The target was a Streptomyces killer toxin-like beta/gamma crystallin domain-containing protein.

Target sequence: MFRKFMTAATTLAAASALVVGLPATQASAAAIQKVACKNRTDFLKITSIDPRTPQTCFANAGSMPVGIIGVSHVSSGNNAGYLVYRRILDKNDHRYYFGKWHNKPVNLAGVFRVVIY

Starting binder: YESFFELLERRAMSELRSLRAKAPDAEIRGAIRILERLMRPFFKRAAENERAYAAASENGTEGNEERLDKIERRFLRRIKLFFKILDAIEKAAQ

Predicted structure:
């Protein structure tokens, strides 16, 4: 239990006041992270041409660096945001924007950042 | 400025070194070394081609999107083959 008793914490202040900051900050710090895909459809799922790590899933809002080569599919689930990617012969970074429930094949040579709003 | 091919080469060689360090026997280590030797000139030629294309684009002889897409697809097919060989070696090492 990371969320400290929003109302009950005040009624049980004698006990919960001793640890009031720890689990609540953990729950509020639900930052973007890699998660197991487990056939869930609500995660952002990125498919690569690399059969060793064919799918990588992400949950929660935020921004994190990644290094996914040869992205062939994006399924955004309950997430909106964008991918920062590079093309092979282009010096510039590009953004691939997705809304919630986006589910499209793509051809992104290298994805180097995931951003979920 | 590091080209995308130079970055990819560094990552691919790092993966091969890690795999070789975990290899269970000399046969698997030997296969990894052969793959390293085959992939170095591929990445070197790819980086040379990228630099040549970038220079031509700066001079206003920029290629069209269709040609860029074909080059990119060809590169990604070769990278996919490299990944498939890595996957096979990792499975054989189990």
């Amino acid at each position: 239990m990371f969320r400290k008793f929003m109302t009950a914490a005040t009624t049980l202040a004698a006990a919960s006041a001793l640890v009031v900051g720890l689990p609540a900050t953990q729950a509020s710090a639900a930052a973007i992270q890699k998660v197991a895909c487990k056939n869930r459809t609500d995660f952002l799922k990125i498919t690569s041409i690399d059969p060793r790590t064919p799918q990588t899933c992400f949950a929660n809002a935020g921004s994190m660096p990644v290094g996914i080569i040869g992205v062939s599919h994006v399924s955004s689930g309950n997430n909106a945001g964008y991918l920062v990617y590079r093309r092979i012969l282009d010096k510039n970074d590009h953004r691939y924007y997705f809304g919630k429930w986006h589910n499209k094949p793509v051809n992104l040579a290298g994805v180097f950042r995931v951003v979920i709003y | 400025y590091e080209s995308f091919f130079e970055l990819l080469e560094r990552r691919a060689m790092s993966e091969l070194r890690s795999l070789r360090a975990k290899a269970p026997d000399a046969e698997i280590r030997g296969a990894i070394r052969i793959l390293e030797r085959l992939m170095r000139p591929f990445f070197k030629r790819a980086a040379e081609n990228e630099r040549a294309y970038a220079a031509a684009s700066e001079n206003g002889t920029e290629g069209n999107e269709e040609r860029l897409d074909k080059i990119e697809r060809r590169f990604l097919r070769r990278i996919k083959l490299f990944f498939k060989i890595l996957d096979a070696i990792e499975k054989a090492a189990q």

All structures and binding effects here were computed, not measured, and may be mistaken.

## Round 1: Leu86Phe and Asp87Tyr

We begin in the binder's third helix, where Leu86Phe and Asp87Tyr together sharply reduced predicted binding. Leu86 had rested against target Arg52, which phenylalanine hardly reached. Tyr87 stayed against target Pro51 and Arg52, but binder Glu90 lost its packing with that arginine. Two rings may have fitted this loop poorly, and the starting design remained the parent.

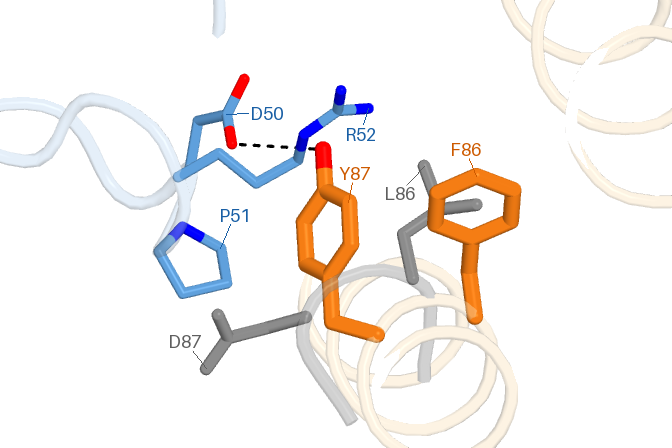
Leu86Phe and Asp87Tyr near target Asp50, Pro51 and Arg52, with old side chains gray, new ones orange and target residues blue. Dashes in these pictures mark polar contacts in a single prediction; a bond that most other predictions lack is treated as absent in the text.

## Round 2: Ser3Thr and Glu72Gln

Ser3Thr, in the binder's opening loop, and Glu72Gln, in helix 3, were predicted to be advantageous. Position 3 only grazed target Arg86 either way. Gln72 gave up the glutamate's salt bridge to target Arg87, kept its hydrogen bond to the backbone of target Ile88, and added hydrogen bonding to target Asn107. An amide can donate hydrogen bonds as well as accept them, which may have helped, though neither edit was tested alone.

Elsewhere, binder Glu50 gained a hydrogen bond to the backbone of target Leu89, and binder Arg73 met target Asn107. Both edits passed into the new parent.

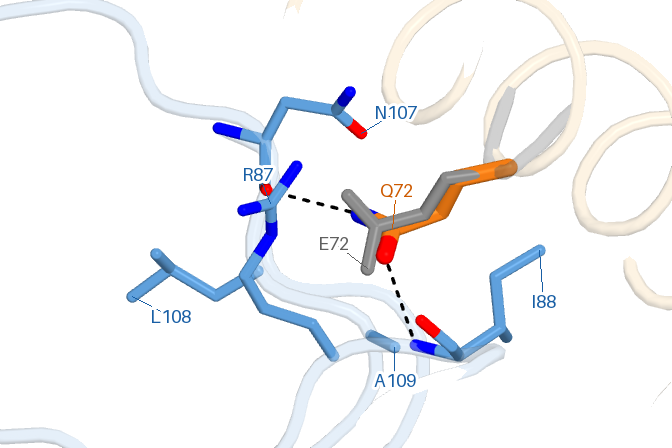
Glu72Gln near target Arg87, Ile88 and Asn107, with the old binder laid onto the new pose.

## Round 3: Tyr1Ala and Leu7Phe

With Tyr1Ala at the binder's tip and Leu7Phe in helix 1, the design ranked lower than the parent. Alanine surrendered most of the tyrosine's contact with target Lys91, which also lost its salt bridge to binder Glu58. Phe7 kept the leucine's contact with target Phe112 and added target Ile69, but the pair was dropped despite that extra nonpolar contact.

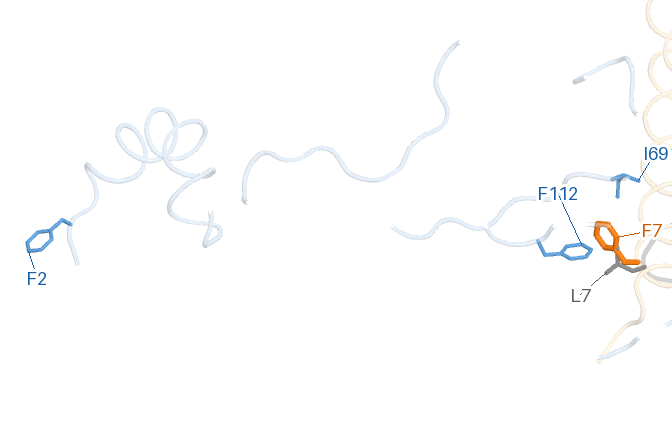
Leu7Phe beside target Ile69 and Phe112.

## Round 4: Glu90Arg

Glu90Arg, late in helix 3, was expected to make a weaker binder. Glutamate had formed a salt bridge with target Arg52, whereas arginine merely lay against it. Since this edit came alone, it suggested that the target's arginine favored a negative partner here.

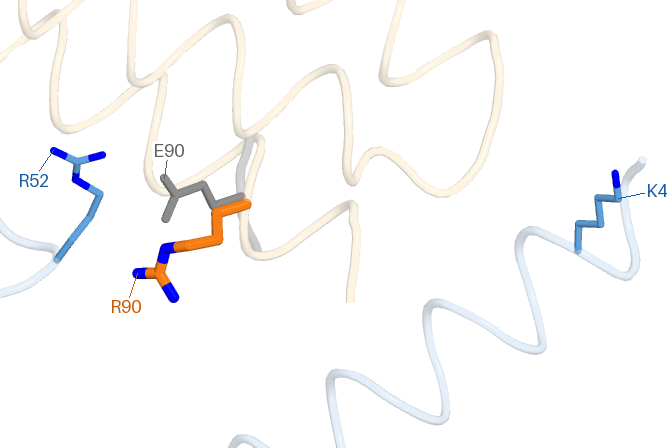
Glu90Arg with target Lys4 and Arg52.

## Round 5: Glu50Arg and Asp87Phe

Combining Glu50Arg in helix 2 with Asp87Phe in helix 3 was predicted to be very damaging. Arg50 still touched target Leu89 but lacked the glutamate's hydrogen bond to its backbone and contact with target Ile88. Binder Leu68 and Ile71 also came away from that leucine, while Phe87 kept the aspartate's neighbors. Looser packing around target Leu89 was a plausible cause, although either edit could have contributed.

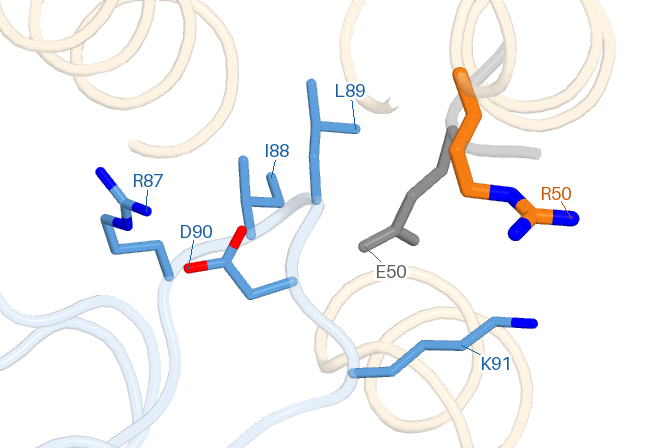
Glu50Arg along the target stretch from Arg87 to Lys91.

## Round 6: Lys84Ile and Asp87Gln

Two helix 3 edits, Lys84Ile and Asp87Gln, left predicted binding essentially unchanged. Isoleucine settled against target Pro51, which lysine had only brushed. Glutamine kept contact with target Pro51 and Arg52 and added a hydrogen bond to the proline's backbone. The added contacts brought no clear benefit, so the parent stayed.

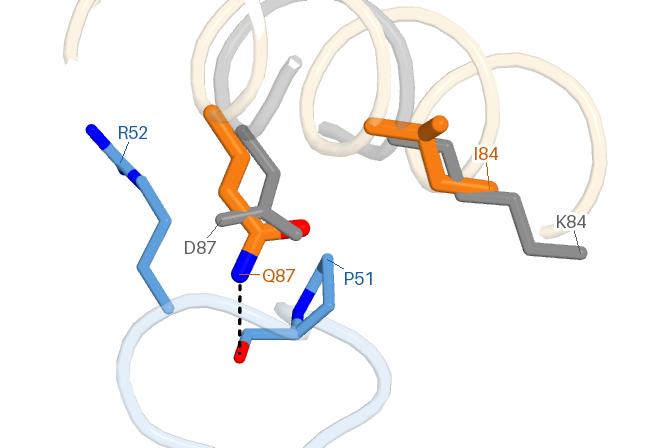
Lys84Ile and Asp87Gln beside target Pro51 and Arg52.

## Round 7: Phe4Trp and Gln72Lys

Phe4Trp in helix 1, paired with Gln72Lys in helix 3, made the design far less likely to bind, by the model. In the parent, Phe4 nestled among target Ile69, Ile88, Ala109 and Phe112, while Gln72 hydrogen-bonded to target Ile88 and Asn107. The variant could not be placed reliably, so crowding by the larger ring and loss of the amide's bonds remained only guesses.

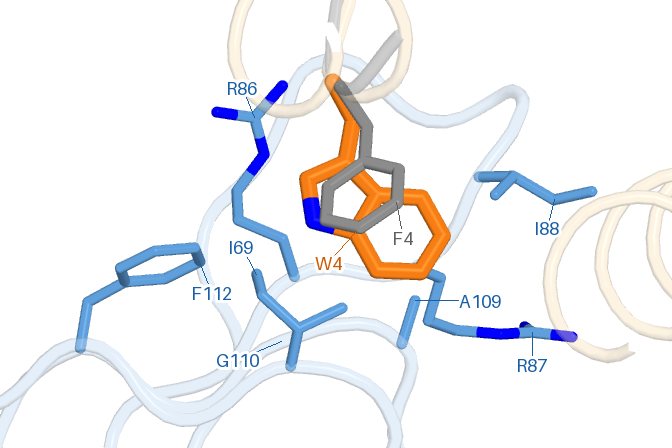
Phe4Trp among target Ile69, Ile88 and Phe112, with the variant laid onto the parent's pose.

## Round 8: Glu15Lys and Asp87Tyr

Predicted binding was reduced by Glu15Lys in helix 1 together with Asp87Tyr in helix 3. Glu15 had made a salt bridge with target Arg52, and lysine put a like charge beside it instead. Tyr87 retained the aspartate's contacts, while binder Leu86 lost touch with the arginine. Repulsion would fit with round 4, though the tyrosine's share could not be separated.

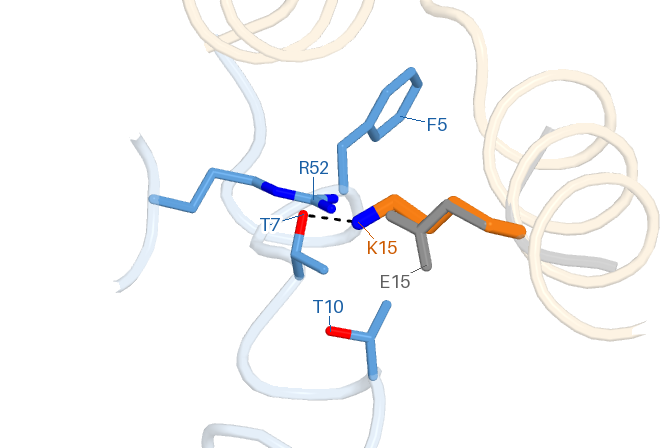
Glu15Lys near target Thr7, Thr10 and Arg52, with the old binder laid onto the new pose.

## Round 9: Phe83Leu

On its own, Phe83Leu in helix 3 ranked lower. The ring had spanned target Ile49, Asp50 and Ile69, and leucine reached only the aspartate. The pose shifted, and binder Phe4 also lost target Ile69. A broad side chain seemed necessary to bridge these two target loops.

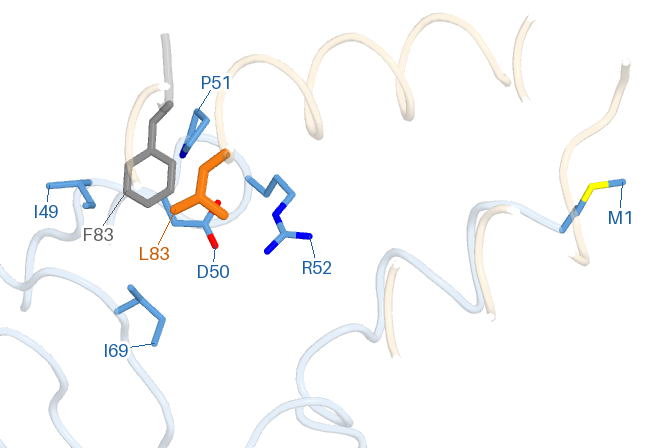
Phe83Leu with target Ile49, Asp50 and Ile69.

## Round 10: Ile71Val

Ile71Val, also in helix 3, was predicted to be tolerated, ranking about level with the parent. One carbon shorter, valine held on to target Ile88 but no longer reached target Leu89. That contact appeared dispensable, but the edit was not carried forward.

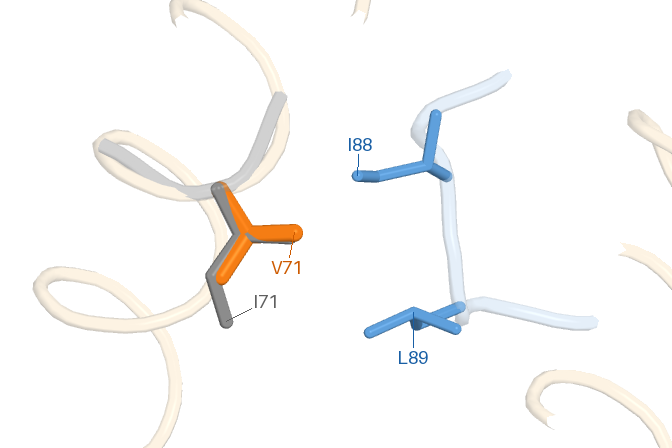
Ile71Val beside target Ile88 and Leu89.

## Round 11: Tyr1Asp and Gln72Ile

A design bearing Tyr1Asp in the opening loop and Gln72Ile in helix 3 was expected to be a much weaker binder. Tyr1 had leaned on target Lys91, and isoleucine's side chain could not reproduce the glutamine's hydrogen bonds to target Ile88 and Asn107. Either loss might have mattered, but no dependable pose emerged to show the new contacts.

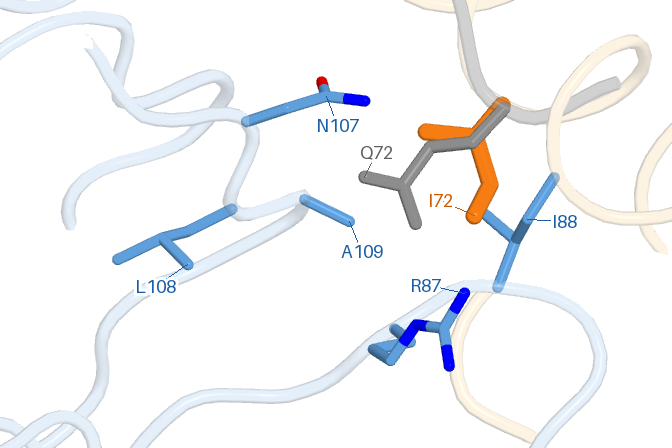
Gln72Ile near target Ile88, Asn107 and Ala109, with the variant laid onto the parent's pose.

## Round 12: Arg73Ala and Phe83Leu

The helix 3 pair Arg73Ala and Phe83Leu was predicted to be damaging. Alanine gave up the arginine's contact with target Asn107, Leu83 again kept only target Asp50, and binder Leu76 left target Ile49. Because Phe83Leu alone had produced a similar setback, this round said little about Arg73Ala.

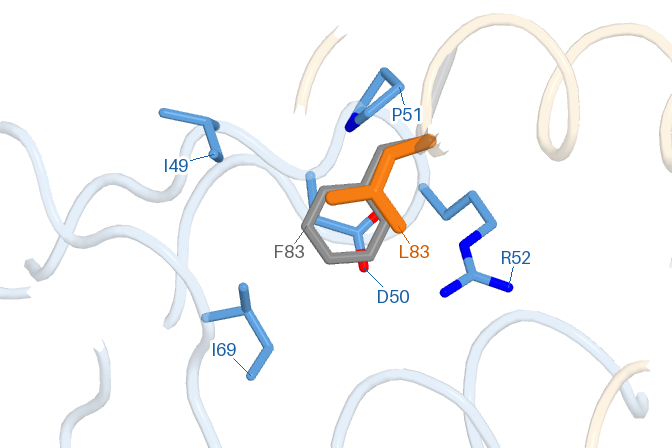
Phe83Leu near target Ile49, Asp50 and Ile69, with the old binder laid onto the new pose.

## Round 13: Leu7Lys and Gln72Ser

With Leu7Lys in helix 1 and Gln72Ser in helix 3, the design ranked far lower. Lysine introduced a charge where leucine had met the nonpolar ring of target Phe112, and serine was probably too short to link target Ile88 and Asn107. Both explanations were tentative, since the binder's placement was uncertain.

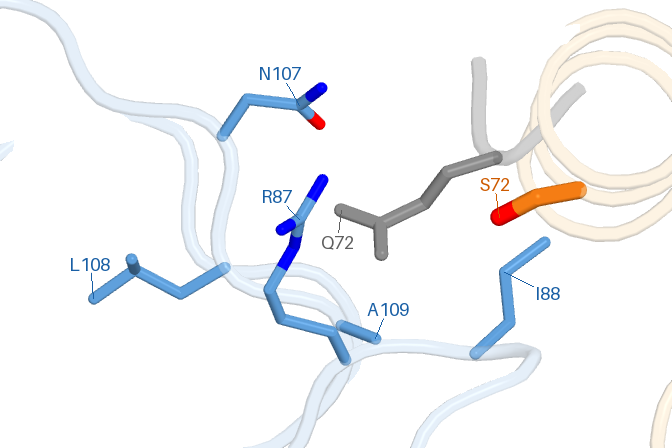
Gln72Ser near target Ile88, Asn107 and Ala109, with the variant laid onto the parent's pose.

## Round 14: Phe5Ala

Phe5Ala, in helix 1, improved predicted binding. The ring had lain against target Ile88, whereas alanine made no lasting contact. Next door, binder Phe4 gained target Arg86 and Gly110. Meanwhile, binder Glu50 lost its hydrogen bond to target Leu89, binder Arg73 left target Asn107, and binder Gln72 now bonded to that asparagine only through the target's backbone.

Removing bulk perhaps let Phe4 seat better, but the contacts alone did not explain the gain. This design became the parent.

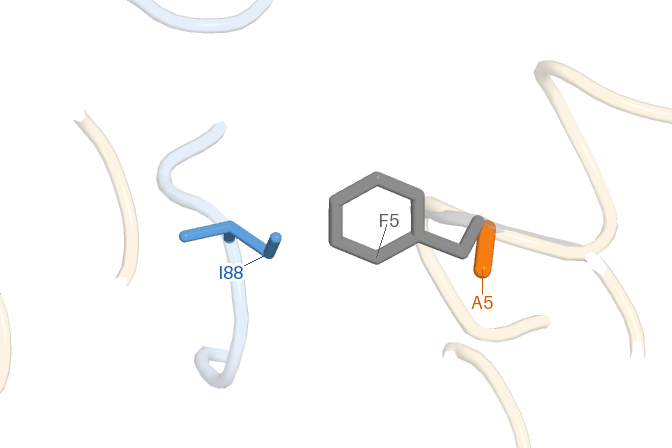
Phe5Ala beside target Ile88.

## Round 15: Tyr1Ser and Phe4Tyr

Tyr1Ser and Phe4Tyr, at the binder's amino end, left it less likely to bind than the new parent, by the model. Ser1 traded packing against target Lys91 for a hydrogen bond to its backbone. Tyr4 gained backbone hydrogen bonds with target Ile88 and Asp90 but lost target Ile69. Binder Leu7 also left target Phe112, and binder Phe83 left target Ile49 and Asp50. The lost packing apparently outweighed the new bonds.

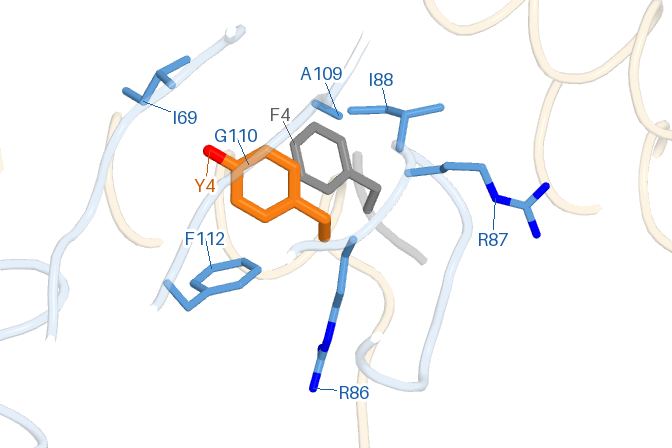
Phe4Tyr among target Ile69, Arg86, Ile88 and Phe112, with the old binder laid onto the new pose.

## Round 16: Phe4Tyr

Phe4Tyr by itself greatly reduced predicted binding. This helix 1 ring lost target Ile69 and Arg86, binder Phe83 lost target Ile49, and binder Arg11 came close to the like charge of target Arg52. The added hydroxyl probably suited this largely nonpolar site poorly. By comparison, Tyr1Ser may have softened the damage in round 15.

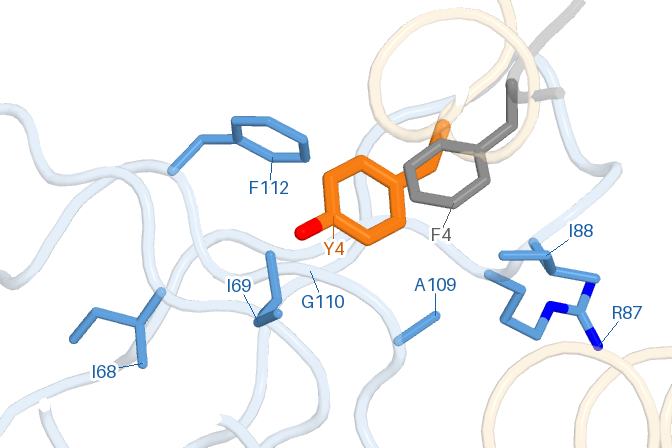
Phe4Tyr near target Ile69, Ile88 and Phe112, with the old binder laid onto the new pose.

## Round 17: Phe4Tyr and Ala46Leu

Joining Phe4Tyr to Ala46Leu in helix 2 was predicted to be severely damaging. Ala46 had made no consistent target contact, and the variant gave no trustworthy pose. The tyrosine could have accounted for the drop, leaving the leucine's effect unknown.

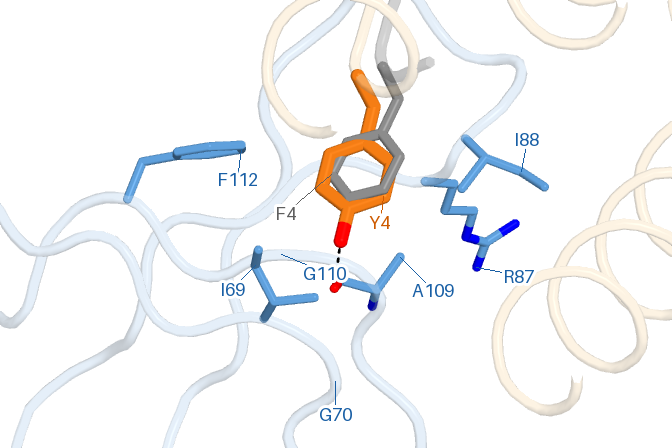
Phe4Tyr with target Ile69, Ile88, Ala109 and Phe112.

## Round 18: Phe4Tyr and Asp87His

Phe4Tyr combined with Asp87His in helix 3 ranked far below the parent. Tyr4 again lost target Ile69 and Arg86, while His87 kept the aspartate's contacts with target Pro51 and Arg52. Binder Phe83 slipped from target Ile49 and Asp50, and binder Leu86 from target Arg52. The pattern resembled Phe4Tyr alone, with no sign of rescue by histidine.

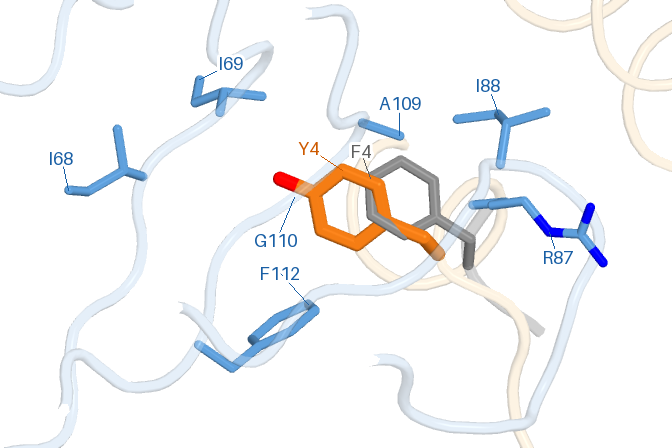
Phe4Tyr beside target Ile69, Ile88, Gly110 and Phe112.

## What the predictions favored

The best design came from round 14 and carried Ser3Thr, Phe5Ala and Glu72Gln. It ranked far higher than the start, with a confidently predicted interface.

Final binder: YETFAELLERRAMSELRSLRAKAPDAEIRGAIRILERLMRPFFKRAAENERAYAAASENGTEGNEERLDKIQRRFLRRIKLFFKILDAIEKAAQ

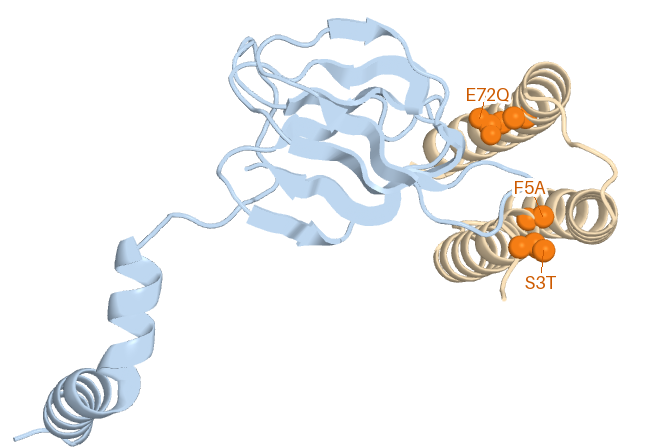
The final complex, with the target pale blue, the binder pale orange and the side chains from Ser3Thr, Phe5Ala and Glu72Gln as orange spheres.

The predictions favored two phenylalanine anchors on the binder: Phe4 among target Ile69, Ile88, Ala109 and Phe112, and Phe83 across target Ile49, Asp50 and Ile69. Glutamine appeared to suit binder position 72, bonding to the backbone of target Ile88 and Asn107, though it was only ever changed alongside another edit. Acidic side chains at binder positions 15 and 90 complemented target Arg52, with the cleaner evidence at 90. Smaller was better at binder position 5 and tolerated at 71.

The predictions argued against tyrosine at binder position 4, leucine at 83 and positive charge beside target Arg52. More tentatively, because the evidence came from paired edits, they also discouraged replacing binder Gln72 or putting an aromatic ring at binder position 87.